# Reading a nanobody interface, mutant by mutant

The target is a fungal thioredoxin-like protein: MAAVKQIVDKAISENAIAVFSKSYCPYCKAAKETLAAFTKDFYVIELDQESNGADIQNYLGEKTQQRTVPNIFIKGKHIGGNSDLSSLKSSGKLKSLIEA

The starting nanobody, numbered sequentially along its chain: EVQLLESGGGEVQPGGSLRLSCAASGFTLGFYVMSWYRQAPGKQREWVSTILFGDSALYAESVKGRFTISRDNAKNTLYLQMSSLRAEDTAVYYCAKPKQGRGLYRVGGPDPDYWGQGTLVTVKP

Co-folded model of the target and the binder:
């Protein structure tokens, strides 16, 4: 639990963009494609490829009230999932958030 | 010893095509999210494309629809198929292995673990 908290919090604080993902998830792929159009640098943890992935997902659920993937953070702020990212893009706010 | 050996570069007319290869040794390529980068004269290295697990791929906006990244894990080789080439694609192209394998990676980040030697692509004006 403490190790999982450190992994998650460090990923969020040390990276402008952190995406908690599953490699087989179409919404996770869509989110990564959206981000790649705006930035060349974002950090990803594929929970299905990590032995402690379930524990990470549980901690994210406690931290954010979102258990689903993708679970996206930009500049330390919890953005949400793919639909939330898409809304930021379509409203024109995503570019300014990434670039600010 | 990790090695990445790029090949397939050369001179080409605008609108032409090239296929770059990156032969990997010293590690299993399929365990990593692999990338191509390029560096034009006098410019900083820029990210081109990343191949994810399960045939998914990401592309820089400037190359999307023209370049295709792929790999053959049995041959431990990464590829970049380039088509509709333009003068601005002139650069040395590098394949890159990240430090993190399996579920951890950074798309387009500044800190690949290893680079290849690069292969020069020149698109004539």
């Amino acid at each position: 639990m403490a190790a999982v908290k450190q992994i998650v919090d460090k990923a969020i604080s040390e990276n402008a963009i952190a995406v908690f993902s599953k490699s087989y998830c179409p919404y996770c792929k869509a989110a990564k494609e959206t981000l790649a159009a705006f930035t060349k640098d974002f950090y990803v943890i594929e929970l299905d490829q990590e032995s402690n992935g379930a524990d990470i997902q549980n901690y994210l659920g406690e931290k954010t009230q979102q258990r689903t993937v993708p679970n996206i953070f930009i500049k330390g702020k919890h953005i949400g999932g793919n639909s939330d990212l898409s809304s930021l893009k379509s409203s024109g706010k995503l570019k300014s958030l990434i670039e600010a | 010893e990790v090695q990445l050996l790029e090949s397939g570069g050369g001179e080409v007319q605008p609108g032409g095509s090239l296929r770059l290869s990156c032969a990997a040794s010293g590690f299993t390529l399929g365990f990593y999210v692999m990338s191509w980068y390029r560096q034009a004269p006098g410019k900083q290295r820029e990210w081109v494309s990343t191949i994810l697990f399960g045939d998914s791929a990401l592309y820089a906006e400037s190359v999307k629809g023209r370049f295709t990244i792929s790999r053959d894990n049995a041959k431990n080789t990464l590829y970049l198929q380039m088509s509709s080439l333009r003068a601005e694609d002139t650069a040395v192209y590098y394949c890159a292995k990240p430090k993190q394998g399996r579920g951890l990676y950074r798309v387009g980040g500044p800190d690949p673990d290893y680079w290849g030697q690069g292969t020069l692509v020149t698109v004539k004006p």

Every structure and binding change here is a computational prediction, not a measurement.

## 1. Positions 103 and 109

Q: In the binder's CDR3 loop, Gly103 hydrogen-bonds through its backbone to target Glu46 and Glu50, while Gly109 grazes target Lys40 and Asp41. Lysine in place of Gly103, with glutamate in place of Gly109: gain, loss, or wash?

A: A large predicted loss. No reliable bound arrangement emerges. The loop may need glycine's small size or flexibility, but neither substitution can be blamed alone.

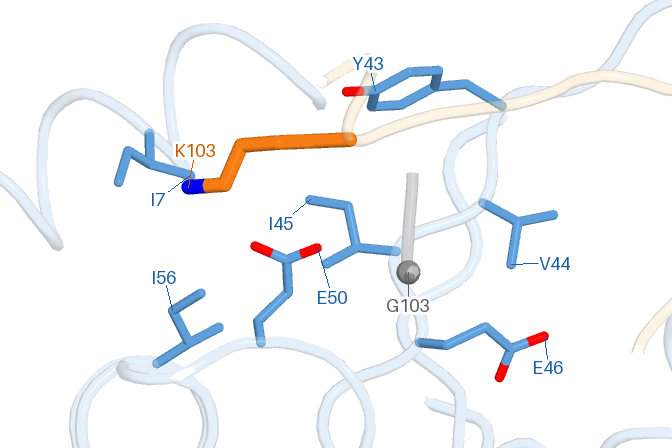
Lysine in place of Gly103, overlaid on the earlier pose near target Glu46 and Glu50, with the old residue gray, the new orange and the target's residues blue. Throughout, dashed lines are the polar contacts of just the one model drawn; the description keeps to bonds found in a majority of the models.

## 2. Positions 103 and 108

Q: Binder Gly103 and Gly108 form backbone hydrogen bonds with target Glu46 and Lys40, respectively. Does tyrosine in place of Gly103, with aspartate in place of Gly108, weaken binding?

A: Yes, predicted binding is far weaker, and the starting design remains the incumbent. Again the binder cannot be placed with confidence. Side chains may be hard to accommodate where the two backbones meet.

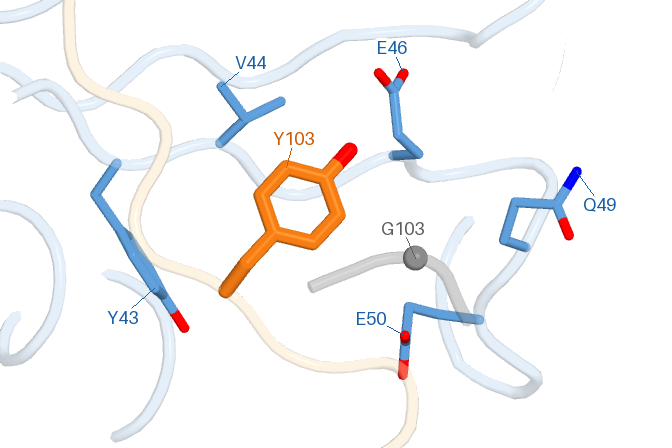
Tyrosine in place of Gly103, overlaid on the earlier pose near target Glu46, Gln49 and Glu50.

## 3. Position 104

Q: Leu104, in CDR3, rests against target Ile45 and Glu50. What should we expect from arginine in place of Leu104?

A: Greatly improved predicted binding, making this mutant the incumbent. Arg104 keeps both contacts, reaches target Ile7 and forms a salt bridge with Glu50, although binder Gly103 loses its hydrogen bond to that glutamate. Arginine offers a long nonpolar stem and a charged tip, so the gain may come from broader packing, perhaps helped by charge pairing.

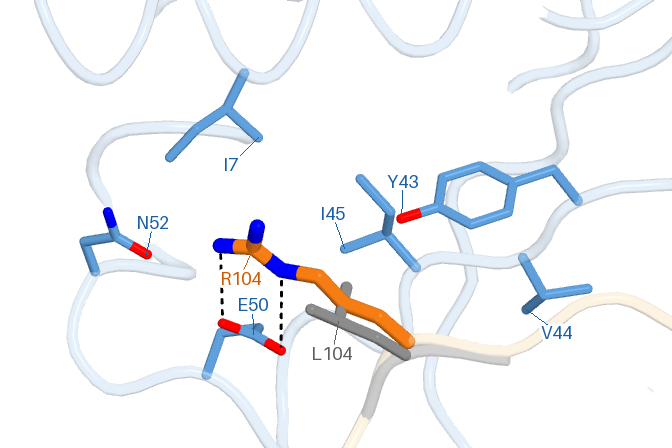
Arginine in place of Leu104, beside target Ile7, Ile45 and Glu50.

## 4. Position 57

Q: Ala57, in the binder's CDR2, only brushes Glu33 on a target helix. Is threonine in place of Ala57 a gain, a loss, or a wash?

A: A predicted loss. Thr57 skims target Lys29 and Glu33 without forming a substantial interaction. These faint contacts do not explain the decline.

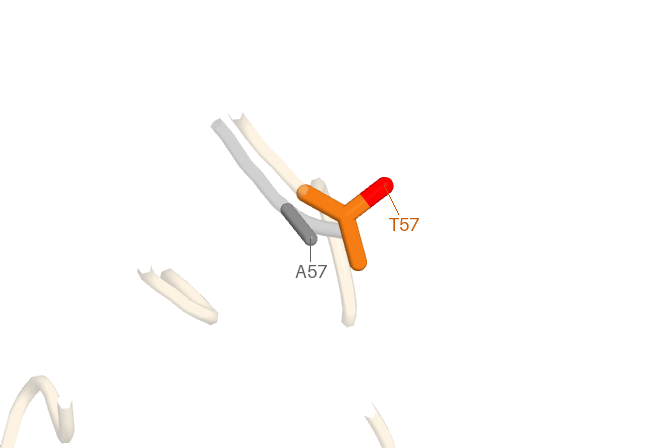
Threonine in place of Ala57, with no target residue close enough to draw.

## 5. Position 108

Q: Binder Gly108 pairs its backbone with that of target Lys40. Does lysine in place of Gly108 make a weaker binder?

A: Yes, a much weaker one in the prediction. Lys108 finds no lasting contact with the target, and the binder shifts. This single substitution suggests that the loop depends on glycine's compactness or backbone freedom here.

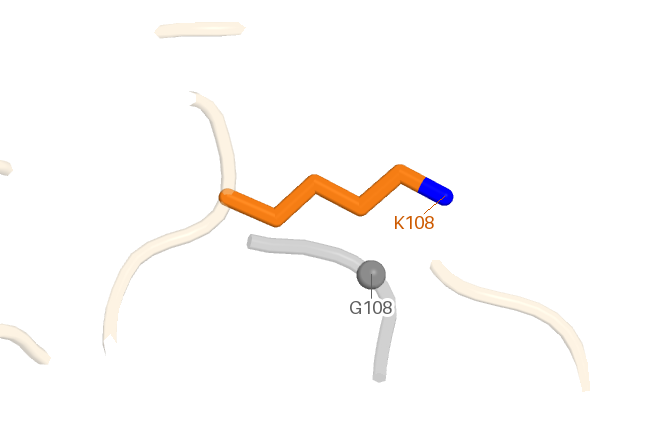
Lysine in place of Gly108, with the old binder overlaid on the new pose and no target residue near enough to draw.

## 6. Positions 103 and 107

Q: Binder Gly103 bonds to the backbone of target Glu46, while binder Val107 both packs and pairs backbones with target Phe42. How should tyrosine in place of Gly103, plus histidine in place of Val107, compare with the incumbent?

A: Binding is expected to be severely impaired. The nanobody sits differently: Tyr103 now pairs with the backbone of target Val44 and hydrogen-bonds to Glu46, while His107 scarcely reaches target Lys40. The loop has probably lost its alignment along the target strand, through either substitution or both.

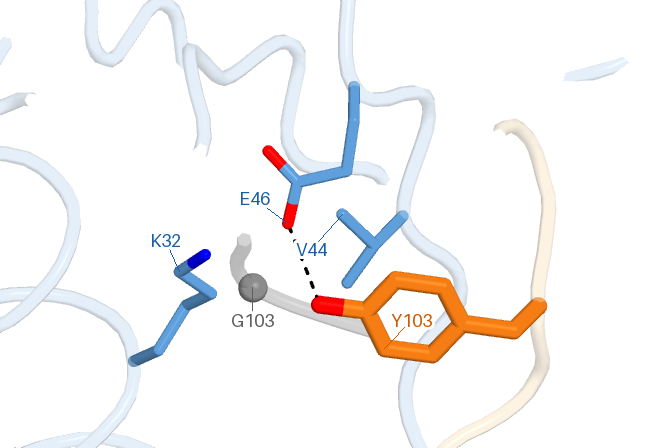
Tyrosine in place of Gly103 near target Lys32, Val44 and Glu46, with the old binder overlaid on the new pose.

## 7. Position 106

Q: Binder Arg106 lies against target Tyr43 and Asp41, forms a salt bridge with the latter and hydrogen-bonds to target Asn15. A quick check on lysine in place of Arg106: gain, loss, or wash?

A: A computed loss. Lys106 retains the packing but loses both polar interactions. Positive charge alone seems insufficient: arginine's broad guanidinium group can engage several partners more readily than lysine's single amino group.

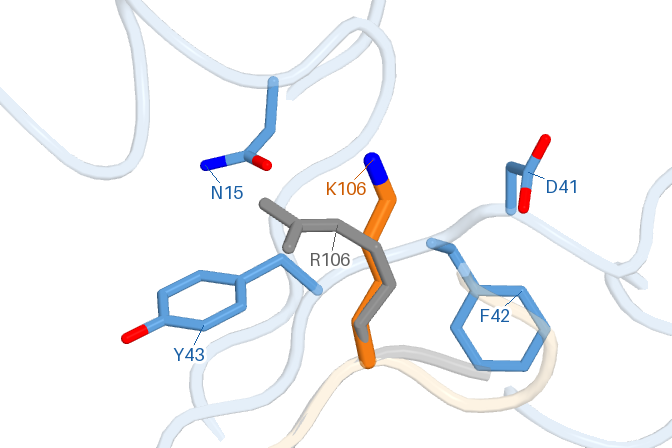
Lysine in place of Arg106, beside target Asn15, Asp41 and Tyr43.

## 8. Positions 59 and 104

Q: Tyr59, in CDR2, grazes target Ala36, and binder Arg104 contacts target Ile7, Ile45 and Glu50. Does valine in place of Tyr59, with valine in place of Arg104, weaken binding?

A: No, modelled binding is about unchanged, and the incumbent stays. Val59 still grazes Ala36. Val104 packs against target Tyr43, Ile45 and Glu50, and binder Gly103 regains its bond to Glu50. These contacts may offset losing the salt bridge and the reach to Ile7.

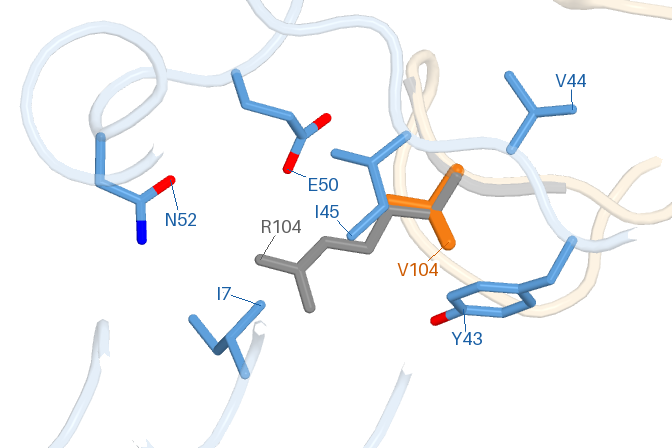
Valine in place of Arg104, beside target Tyr43, Ile45 and Glu50.

## 9. Positions 53 and 104

Q: Phe53, in CDR2, leans on target Ser23 and Gln49, while binder Arg104 has its salt bridge to target Glu50. What is expected of leucine in place of Phe53, with isoleucine in place of Arg104?

A: Predicted binding comparable to the incumbent's, so neither is kept. Leu53 holds the same partners. Ile104 behaves like valine, adding target Tyr43 as binder Gly103 recovers its bond to Glu50. A branched hydrophobic residue apparently can serve here, although neither is tested alone.

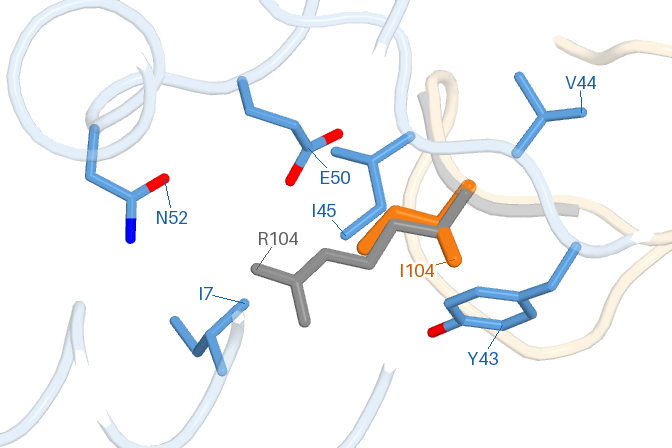
Isoleucine in place of Arg104, beside target Tyr43, Ile45 and Glu50.

## 10. Position 105

Q: Binder Tyr105 pairs backbones with target Val44, packs against Val44 and Glu46, and hydrogen-bonds to target Lys32 and Glu46. Isoleucine in place of Tyr105: gain, loss, or wash?

A: A large predicted loss. Ile105 keeps only the interactions with Val44. It lacks tyrosine's reach and hydroxyl group, which probably let this one side chain engage the target's helix and strand together.

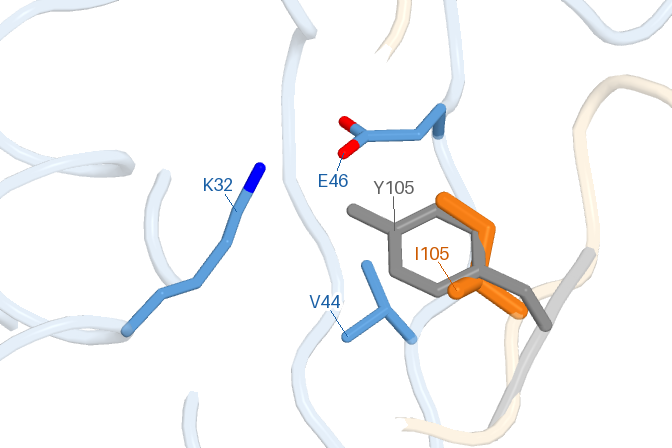
Isoleucine in place of Tyr105, beside target Lys32, Val44 and Glu46.

## 11. Positions 31 and 102

Q: Phe31, in CDR1, has no persistent target contact, and Arg102, in CDR3, just brushes target Gln49. Does asparagine in place of Phe31, with glycine in place of Arg102, make a weaker binder?

A: No, a stronger one by prediction, and both substitutions join Arg104 in the incumbent. Neither new residue holds on to the target, so contacts do not explain the gain. Glycine might help CDR3 settle, but its effect cannot be separated from asparagine's.

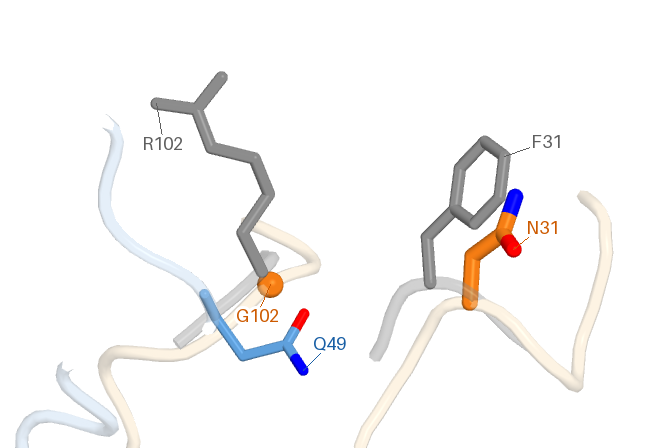
Glycine in place of Arg102 and asparagine in place of Phe31, with target Gln49.

## 12. Position 57

Q: In this incumbent, binder Ala57 lightly touches target Lys29. What do we expect from threonine in place of Ala57 on the new background?

A: Impaired predicted binding once more. Thr57 again only skims target Lys29 and Glu33. Its branched side chain may fit poorly within the binder itself, though the contacts leave the cause open.

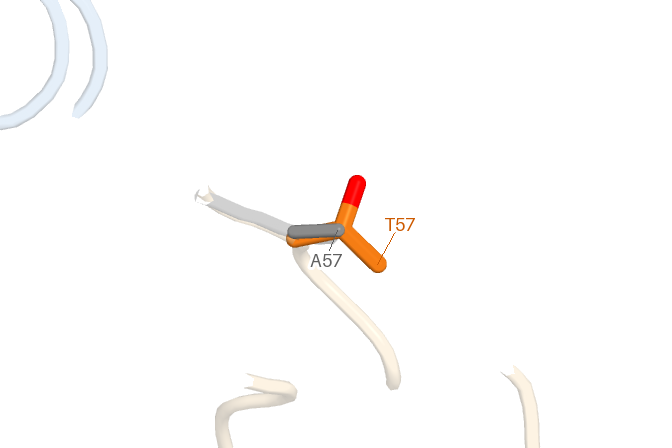
Threonine in place of Ala57, with no target residue within drawing range.

## 13. Positions 104 and 109

Q: Binder Arg104 spans target Ile7, Ile45 and Glu50, and binder Gly109 grazes target Asp41. Lysine in place of Arg104, with valine in place of Gly109: gain, loss, or wash?

A: A modelled loss. Lys104 keeps the salt bridge but no longer reaches Ile7, Val109 packs against Asp41, and binder Gly103 regains its bond to Glu50. Reduced packing at 104 or a stiffer loop at 109 could be responsible.

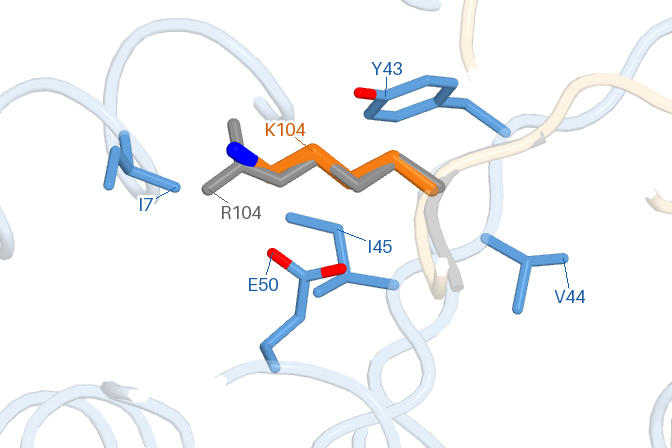
Lysine in place of Arg104, with target Ile7, Ile45 and Glu50.

## 14. Position 108

Q: Binder Gly108 now makes only glancing contact with target Asp41. Does tyrosine in place of Gly108 weaken binding?

A: Yes, computed binding is far weaker. Tyr108 packs against target Lys40 and bonds to its backbone, and binder Arg104 gains target Tyr43, but binder Arg106 loses its packing against Asp41. As with lysine here, a side chain may distort the loop at a cost that new contacts cannot repay.

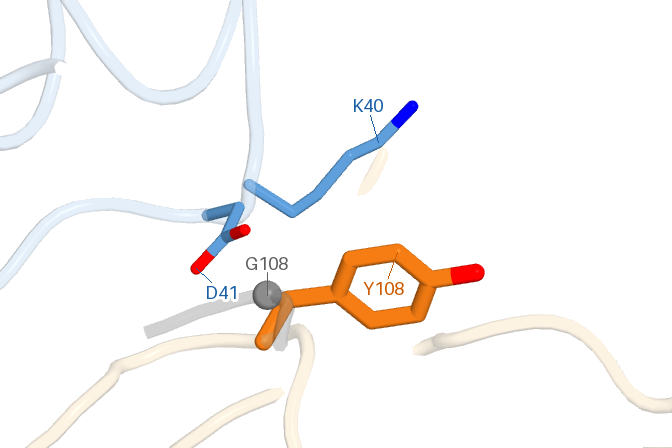
Tyrosine in place of Gly108, beside target Lys40 and Asp41.

## 15. Position 103

Q: Binder Gly103 pairs backbones with target Glu46, near the acidic Glu50. How should arginine in place of Gly103 fare against the incumbent?

A: Far worse, the prediction says. Yet Arg103 keeps the backbone bond, packs against target Gln49 and Glu50, hydrogen-bonds to Gln49's backbone and forms a salt bridge with Glu50. Those contacts do not account for the loss. The position may require a backbone shape that glycine adopts most easily.

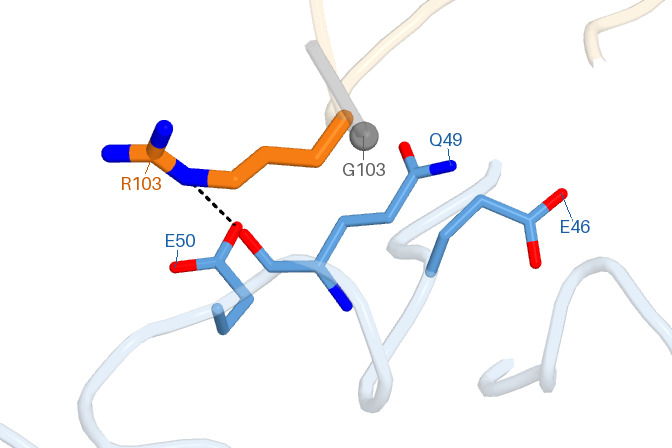
Arginine in place of Gly103, beside target Glu46, Gln49 and Glu50.

## 16. Position 56

Q: Ser56, in CDR2, sits against Lys29 on the target helix. Is phenylalanine in place of Ser56 a gain, a loss, or a wash?

A: A predicted wash, so serine stays. Phe56 spreads across target Lys29, Lys32 and Glu33. Covering these charged, flexible side chains with a nonpolar ring probably brings little net benefit.

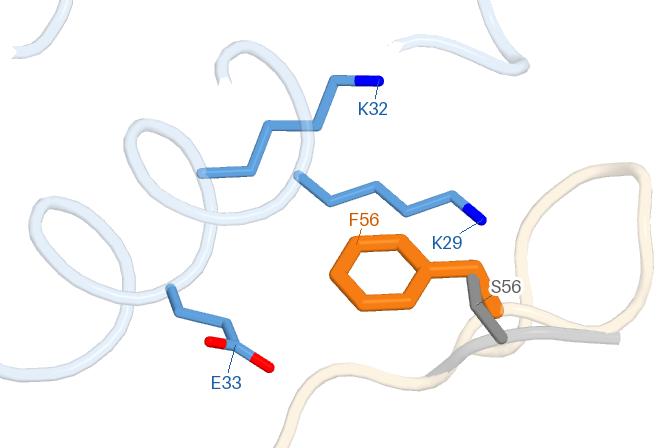
Phenylalanine in place of Ser56, beside target Lys29, Lys32 and Glu33.

## 17. Position 52

Q: Leu52, in CDR2, just reaches target Lys29 and Lys32. Does aspartate in place of Leu52 make a weaker binder?

A: Yes, it is predicted to be much weaker. Asp52 forms a salt bridge with Lys32 but also lies near the negative charge of target Glu46, and the binder shifts. Repulsion, along with the cost of stripping water from aspartate, may outweigh the attraction.

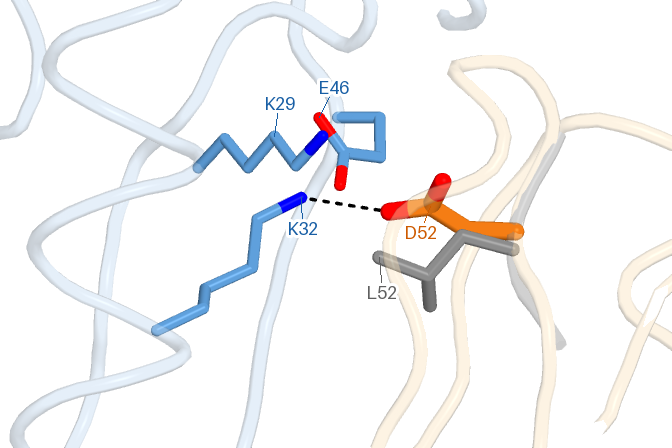
Aspartate in place of Leu52, near target Lys29, Lys32 and Glu46.

## What the predictions favor

The best design is mutant 11, with asparagine in place of Phe31, glycine in place of Arg102 and arginine in place of Leu104. It has a confidently modelled interface and far better predicted binding than the start.

Its sequence: EVQLLESGGGEVQPGGSLRLSCAASGFTLGNYVMSWYRQAPGKQREWVSTILFGDSALYAESVKGRFTISRDNAKNTLYLQMSSLRAEDTAVYYCAKPKQGGGRYRVGGPDPDYWGQGTLVTVKP

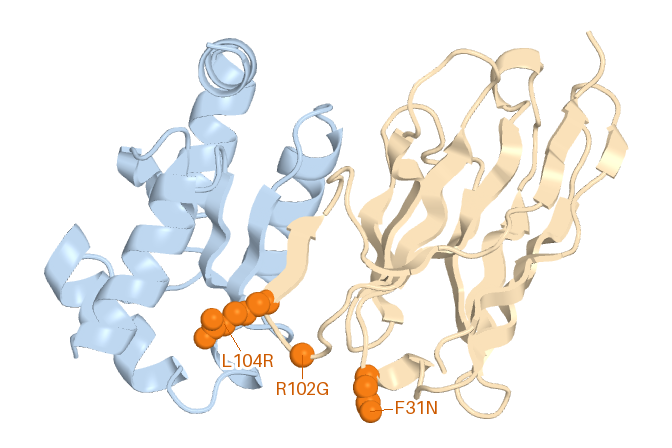
The final complex, with the target pale blue, the binder pale orange and side chains that differ from the start as orange spheres.

The predictions favor a CDR3 whose residues 103 to 107 pair backbones with the target strand from Phe42 to Glu46. Binder Trp47, Ser56 and Leu58 add packing against the target helix from Lys29 to Ala36.

At binder position 105 they favor tyrosine, linking target Lys32 and Glu46, and at 106 arginine, linking target Asn15 and Asp41. Position 104 seems to reward packing that extends beyond target Ile45 and Glu50: arginine reaches Ile7, while valine and isoleucine reach Tyr43 and fare comparably in double mutants.

On the binder, the predictions argue for keeping Gly103 and Gly108, and against threonine at 57 or aspartate at 52. Extra contacts, even salt bridges, appear worth having only when they preserve the loop's fit and suit all the neighboring charges.